The starting design is a 63-residue minibinder with two helices. Its target is the flagellar biosynthesis protein FlgN from Enterobacterales, and modeling finds no reliable way for it to sit there. All structures and binding effects described here are computed, not measured in a laboratory.

Target sequence: MENLRSILTKIEDTMVELEAILAEEMNQLRRPQINPVSLQIVADTKSRLLSTISYYDELRRQEELRLNLEAPYYQNAAFSRSWKNITERVTSANQYNQNIYSLLDIHMQKINNLKTIVNKAENGTALYSQDGQSRAGRSGKVYNFSI

Starting design: HISSSSVLPLVSYVTRMARRALFKAKRSDDDDDDDDDGVIILLSLFYQLLNLFDHFFEILISS

The predicted pose of the binder on its target:
């Protein structure tokens, strides 16, 4: 009983940290130009928190089998309250995720547009020295190191 | 079906790949395109983490 209570508390506390990191992820992605260093720190933290939640959720399921209990723990008011708190936070985190999908799409589109412009400039330069158009302007770089 | 035990190795793998790509892009001063590739891989990591959360959300709420 105390073990399951500790597991549920850990999941809830980790979800609070995850919501904070999701808010920071949105702040970083709202920047007109991504700072890769800051965003990598967010990614590392988010990955750790998701791993922690997954680990403790597996422990929770093992305790359910041992105690013959199952979520949402209707038969125990304290566990039922903890579970409701967890699911409310997961639902809130899911709302953050919907906004993050949109922000990621915007940045991916910006990068793809910039790559198209750069590829045209490189191909234009390659046209002065070669007859063929190619995304393989990078294949010339490979040959540069064969010596 | 992705179980919760299979989620932990995937998250670790994707995080390491994104770190390698970003670290590689910073060390490659000779290739400007690699900086954008590092950011694309980093953004792709966030898509993977969103998908991972969506699976976790479905498992947790559905139980």
């Amino acid at each position: 009983m105390e073990n399951l209570r500790s597991i549920l508390t850990k999941i809830e506390d980790t979800m609070v940290e995850l919501e904070a990191i999701l808010a920071e992820e949105m702040n970083q992605l709202r920047r007109p130009q991504i700072n890769p260093v800051s965003l990598q720190i967010v990614a590392d933290t988010k990955s750790r928190l998701l791993s922690t939640i997954s680990y403790y959720d597996e422990l929770r399921r093992q305790e359910e089998l041992r105690l013959n209990l199952e979520a949402p723990y209707y038969q125990n008011a304290a566990f039922s309250r903890s579970w409701k708190n967890i699911t409310e936070r997961v639902t809130s985190a899911n709302q953050y995720n919907q906004n993050i999908y949109s922000l990621l799409d915007i940045h991916m589109q910006k990068i793809n547009n910039l790559k198209t412009i750069v590829n045209k400039a490189e191909n234009g330069t390659a046209l002065y020295s070669q007859d063929g158009q190619s995304r393989a302007g990078r294949s010339g770089k490979v040959y540069n190191f064969s010596i | 079906h992705i179980s919760s035990s299979s989620v932990l190795p995937l998250v670790s793998y994707v995080t390491r790949m994104a770190r390698r790509a970003l670290f590689k892009a910073k060390r490659s001063d000779d290739d400007d395109d690699d900086d954008d590739d590092g950011v694309i891989i980093l953004l792709s990591l966030f898509y993977q983490l969103l998908n991972l959360f969506d699976h976790f959300f479905e498992i947790l709420i559905s139980s």

Each variant is built from and compared with the best design so far, called the reference. Substitutions are always in the binder.

## Variant 1: K26R

K26, in the first helix, has no dependable contacts to begin with. The K26R variant shows essentially unchanged predicted binding. Trading one positive side chain for another leaves the placement unresolved, and the starting design remains the reference.

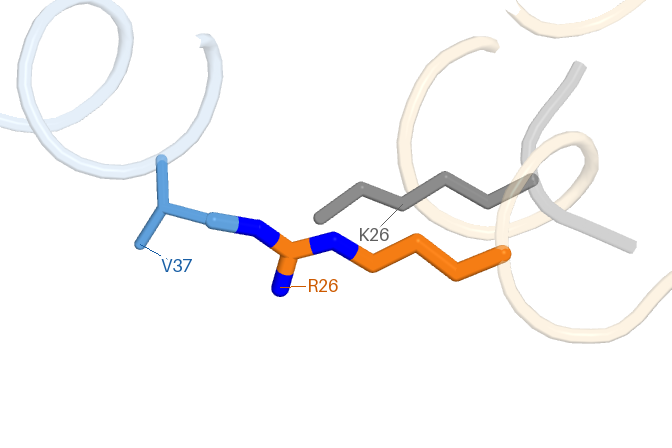
K26R is shown with target V37, with the old side chain in gray, the new one in orange and the target residue in blue. These views use one predicted model apiece and draw its polar contacts as dashes; the text follows the consensus of the predictions, so the two can differ.

## Variant 2: F53T

F53 lies in the second helix, its partners also uncertain. The modeled complex suggests that F53T greatly tightens binding. The binder now takes a defined position, with T53 just brushing target K46, L50 and N97. Since threonine contributes so little contact, the likely benefit is the removal of a bulky ring that kept the helix from settling. This variant becomes the reference.

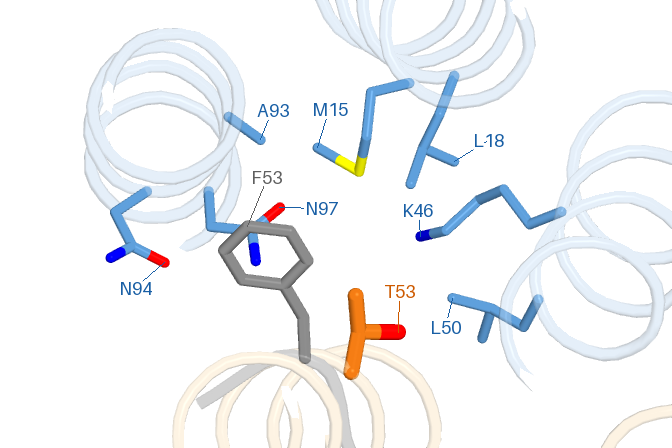
F53T is shown among target residues including K46, L50 and N97.

## Variant 3: V11I

V11, in the first helix, rests against target S47 and L50. What V11I does, in the prediction, is leave binding about as it was. Isoleucine meets the same two residues, so its extra carbon seems to add little, while binder L49 loses contact with target K46. The reference keeps valine.

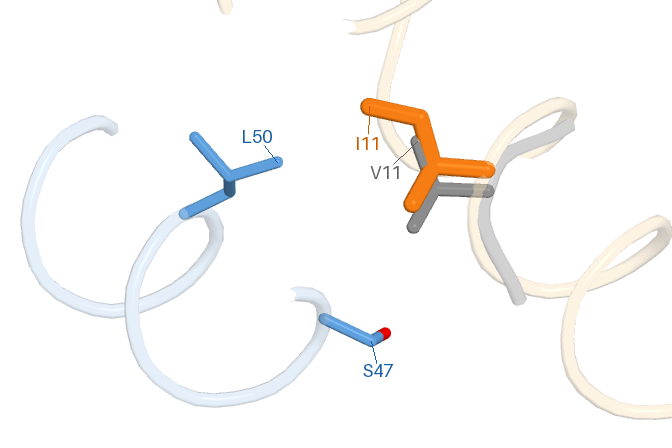
V11I is shown beside target S47 and L50.

## Variant 4: F57I

F57, in the second helix, sits in a hydrophobic patch formed by target M15, L18, V90 and A93. The F57I variant shows much poorer predicted binding. The binder can no longer be placed reliably, perhaps because a shorter, branched side chain cannot fill the space the ring occupies. F57 stays.

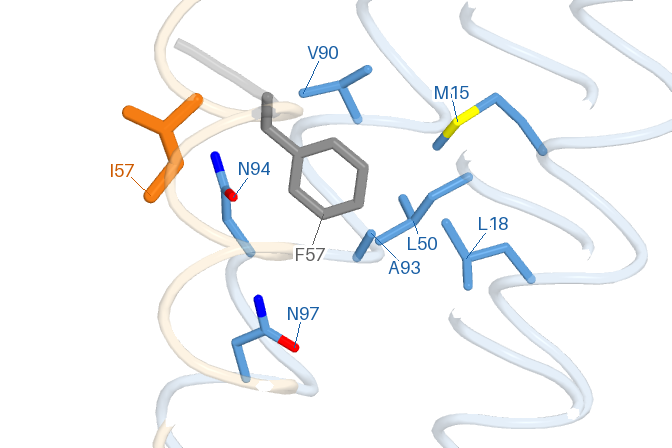
F57I is overlaid on the earlier design's pose, near target M15, L18, V90 and A93.

## Variant 5: L49K and D54N

In the second helix, L49 lies against target A43 and K46, and D54 hydrogen-bonds to target N97 and Y101. Modeling suggests that L49K with D54N greatly loosens binding. No trustworthy arrangement emerges. A lysine beside target K46 could bring charge repulsion, but the two substitutions cannot be judged separately here. Neither is kept.

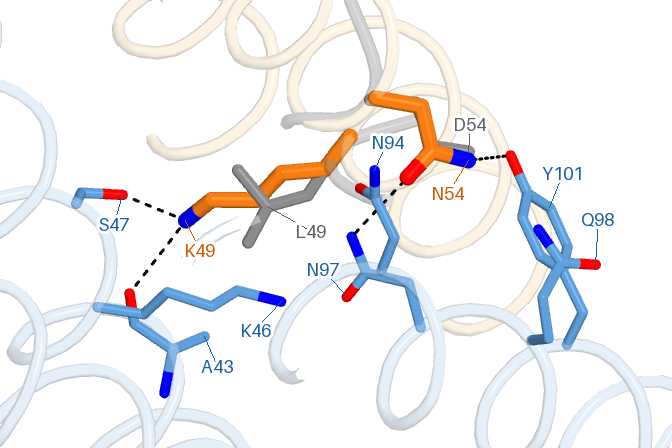
L49K and D54N are shown with target residues including A43, K46, N97 and Y101.

## Variant 6: F46Y and D54K

F46, in the second helix, contacts target E25, L39, A43 and L104, while D54 bonds to target N97 and Y101. What F46Y and D54K do together is boost predicted binding.

Y46 keeps target L39 and A43, leans on target Q40 and hydrogen-bonds to both its side chain and backbone. K54 gives up the aspartate's bonds and only grazes target N94, N97 and Q98. Elsewhere, binder T15 and L50 gain backbone hydrogen bonds to target Q40 and N97 respectively, and nearby packing shifts. Tyrosine plausibly helps by adding a polar anchor while keeping a ring, although the credit belongs to the pair. Both enter the reference.

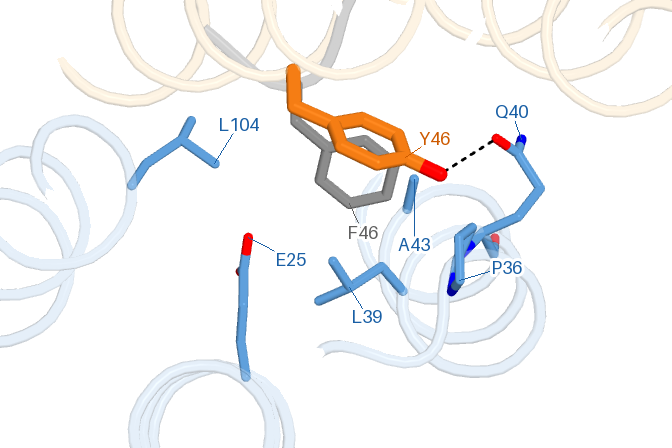
F46Y is shown with target residues including L39, Q40 and A43.

## Variant 7: L8E

L8, in the first helix, covers target L50, S51 and S54. The L8E variant shows far weaker computed binding. The binder loses its defined position, probably because a charged carboxylate is costly to bury against the target's leucine. L8 is retained.

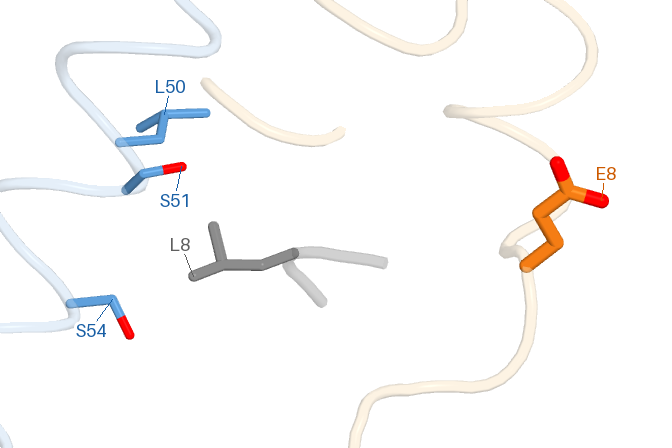
L8E is overlaid on the earlier design's pose, beside target L50, S51 and S54.

## Variant 8: S5A and V11I

In the first helix, S5 makes a backbone hydrogen bond with target S54, and V11 touches target S47 and L50. The modeled complex suggests that S5A with V11I loosens binding sharply.

A5 keeps the backbone bond, while I11 touches only target L50. Binder T15 loses its contacts with target Q40 and S47, and binder Y46 trades its bond to the target Q40 backbone for contacts with target E25 and L104. V11I alone is neutral in an earlier reference, so suspicion falls on S5A or the combination, though the changed background leaves this open. Both are dropped.

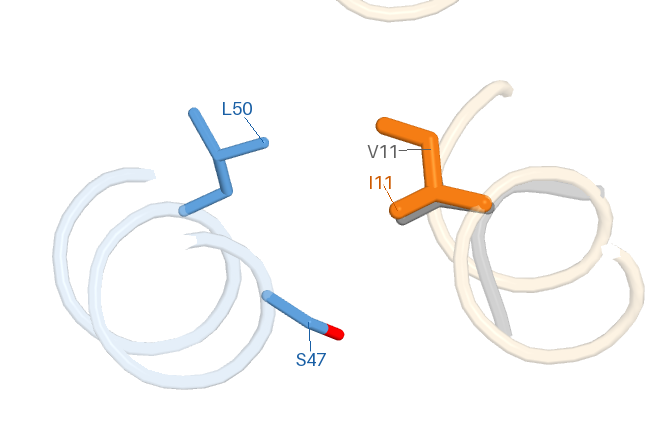
The V11I substitution of this pair is shown with target S47 and L50.

## Variant 9: L50F

Binder L50, in the second helix, nestles against target I100, Y101 and L104 and has a backbone hydrogen bond with target N97. What L50F does is reduce predicted binding by a wide margin. F50 contacts only target N97 and Y101, and binder Y46 and L49 lose their packing against target Q40 and K46 respectively. The ring appears too large for this site, so leucine stays.

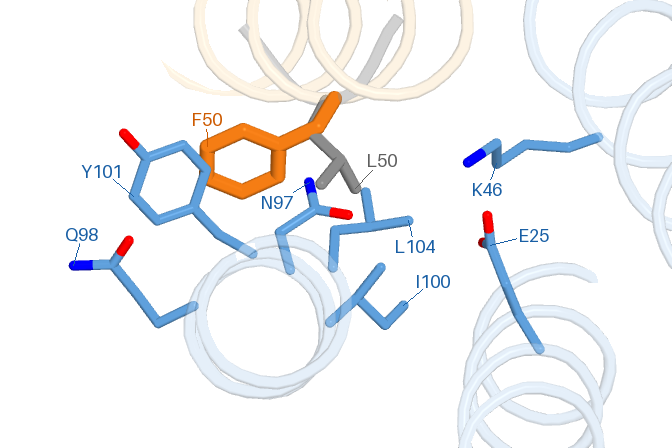
L50F is shown among target residues including N97, I100, Y101 and L104.

## Variant 10: S63N

S63, at the binder's C-terminus, hydrogen-bonds to target R60. The S63N variant shows about the same predicted binding. Asparagine only skims target R60, R61, A71 and W83, which suggests that the lost bond is worth little. The reference is unchanged.

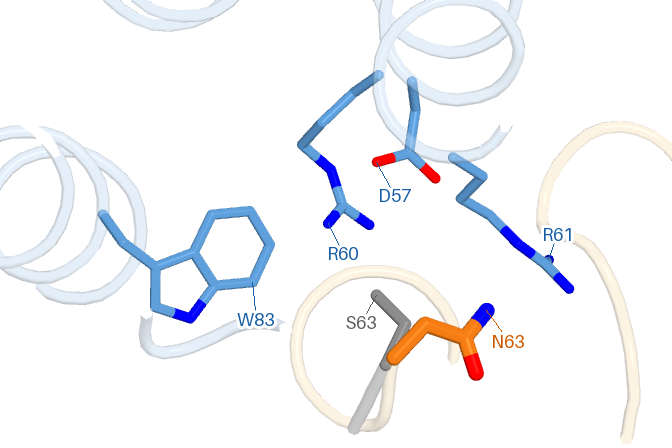
S63N is shown with target D57, R60, R61 and W83.

## Variant 11: T15H and T53M

T15, in the first helix, touches target D44 and S47 and makes a backbone bond with target Q40. T53, in the second, rests on target N97. Modeling suggests that T15H with T53M binds far more loosely than the reference.

H15 contacts target A43 and hydrogen-bonds to target S47, while M53 reaches target L22, K46 and L50. Meanwhile, binder V11 loses target S47 and L50, and binder L22 loses target V37. Either larger side chain may be levering the first helix away, so new local contacts can come at a greater cost elsewhere. Neither substitution is kept.

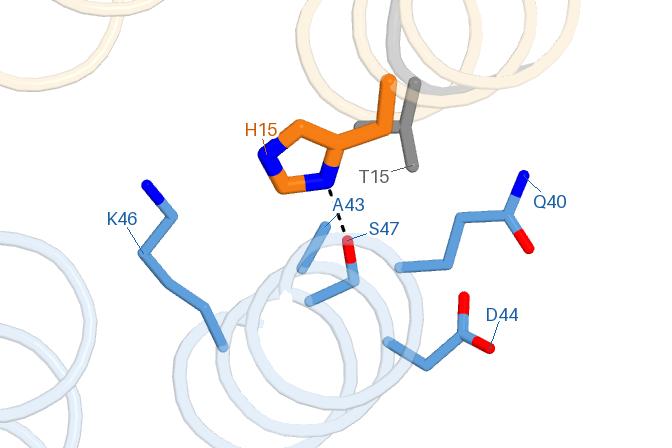
T15H is shown with target residues including Q40, A43, D44 and S47.

## Variant 12: D36Y and L50F

In the second helix, D36 lightly touches target I111 and K115, and L50 sits against target I100, Y101 and L104. What D36Y and L50F do together is cut predicted binding severely. The model offers no dependable placement. L50F is already damaging alone and could account for this, leaving the effect of D36Y unknown. Both are discarded.

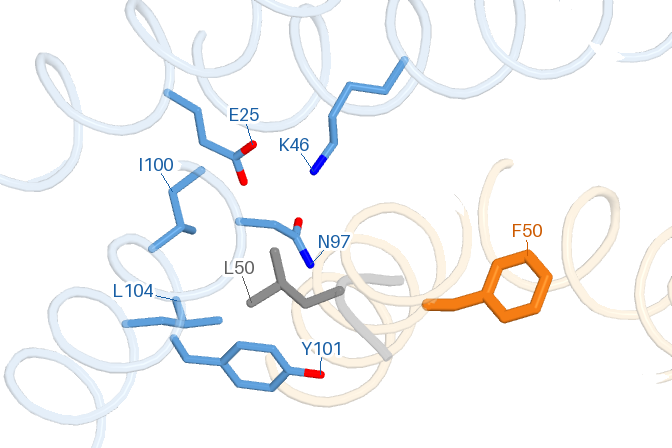
L50F is overlaid on the earlier design's pose, near target N97, I100, Y101 and L104.

## Variant 13: S44E

S44, in the second helix, makes only glancing contact with target M108. The S44E variant shows little change in computed binding. Glutamate stays just as peripheral, which probably explains why its charge is tolerated, though binder Y46 loses its packing against target Q40. The reference keeps serine.

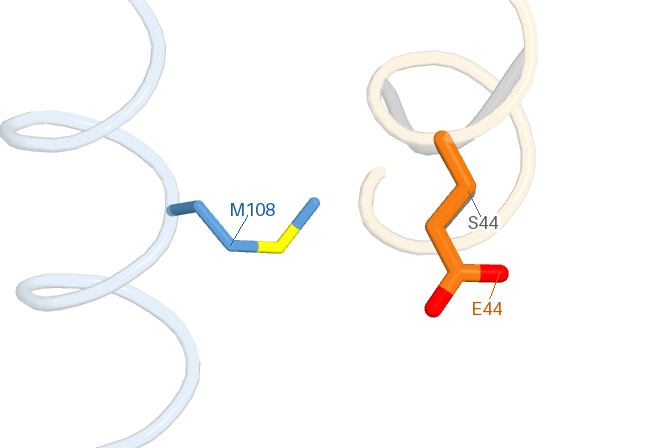
S44E is shown beside target M108.

## Variant 14: L49T

L49 leans from the second helix onto target A43 and K46. Modeling suggests that L49T greatly loosens binding. No reliable complex remains to inspect. Threonine here and lysine earlier are both more polar than leucine, consistent with a need for nonpolar cover over the target's alanine and the hydrocarbon stem of its lysine. L49 stays.

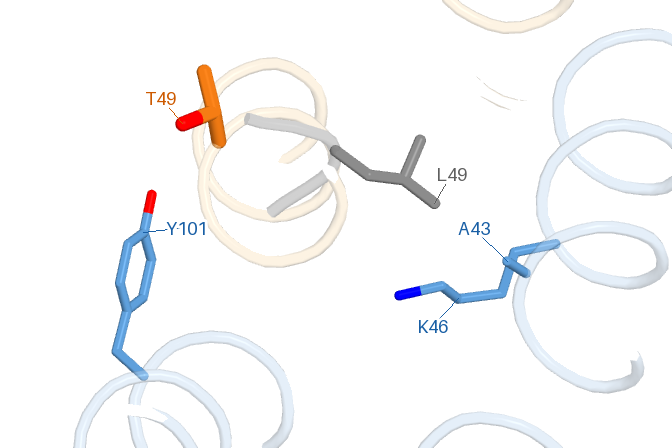
L49T is overlaid on the earlier design's pose, with target A43, K46 and Y101.

## Variant 15: T15V

T15 lies against target D44 and S47, with a backbone bond to target Q40. What T15V does is boost predicted binding. V15 keeps that bond and contacts target A43 and D44. Binder L50 gains packing against target N97, while binder L43 and Y46 lose packing against target L104 and Q40 respectively.

Valine has nearly threonine's shape, with a methyl in place of the hydroxyl, so it probably suits target A43 without the crowding that histidine may cause. This variant becomes the reference.

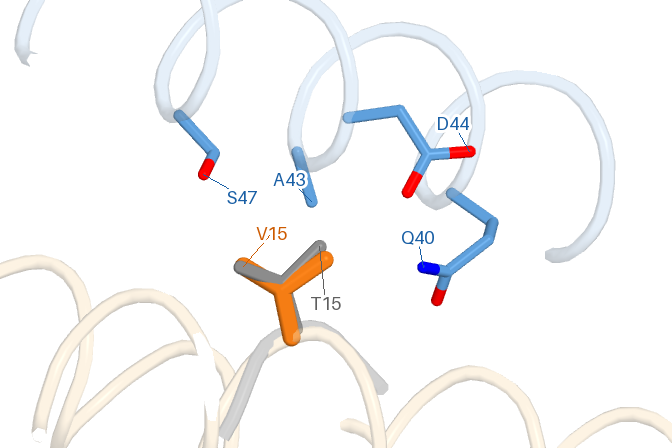
T15V is shown with target Q40, A43, D44 and S47.

## Variant 16: S63N

In this reference, the terminal S63 hydrogen-bonds to both target R60 and R61. The S63N variant shows essentially unchanged predicted binding. N63 makes only faint contacts with those arginines and their surroundings, and target L104 gains binder L43 as a partner while losing binder L50. Exposed bonds at a chain end again seem to matter little, and serine stays.

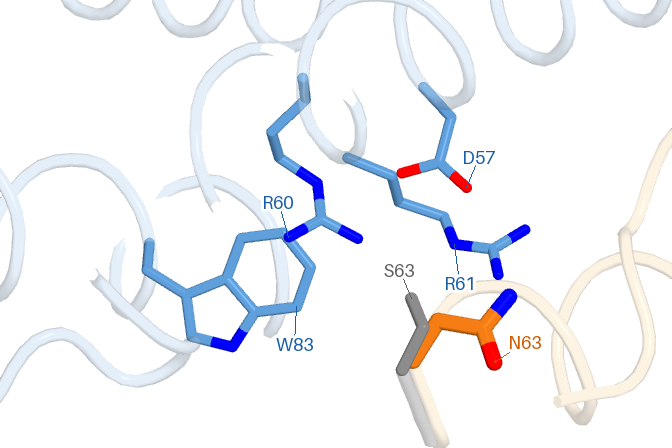
S63N is shown near target D57, R60, R61 and W83.

## The resulting design

The best design overall carries T15V, F46Y, F53T and D54K. It is predicted to bind far better than the start, and its interface is modeled with confidence.

Final sequence: HISSSSVLPLVSYVVRMARRALFKAKRSDDDDDDDDDGVIILLSLYYQLLNLTKHFFEILISS

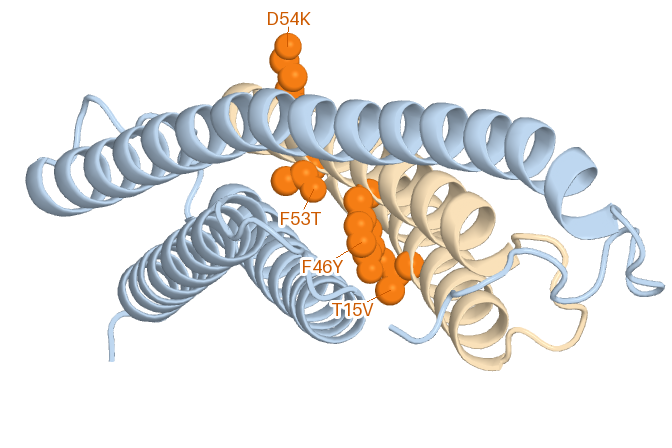
The whole final complex is shown with the target in pale blue, the binder in pale orange and the side chains that differ from the start as orange spheres.

## What the predictions favor

Against FlgN, the predictions favor a closely fitted hydrophobic face on the binder's second helix. That means an aromatic F57 for the patch around target M15, L18 and V90, leucine at 49 for target A43 and K46, and leucine at 50 for target I100, Y101 and L104. Position 53 does best with a small residue such as threonine. Tyrosine at 46, bonded to target Q40, is favored in combination with lysine at 54.

On the first helix, they favor compact nonpolar residues: L8 and V11 against target L50, and V15 against target A43. Salt bridges from binder R19 to target D44 and from binder D37 to target K115 also appear in the model, but no variant tests them. Binder positions 44 and 63 tolerate the polar substitutions tried, without gain.

The predictions argue against a negative charge at binder position 8, polar residues at 49, a ring at 50 or 53, and shrinking F57 to isoleucine.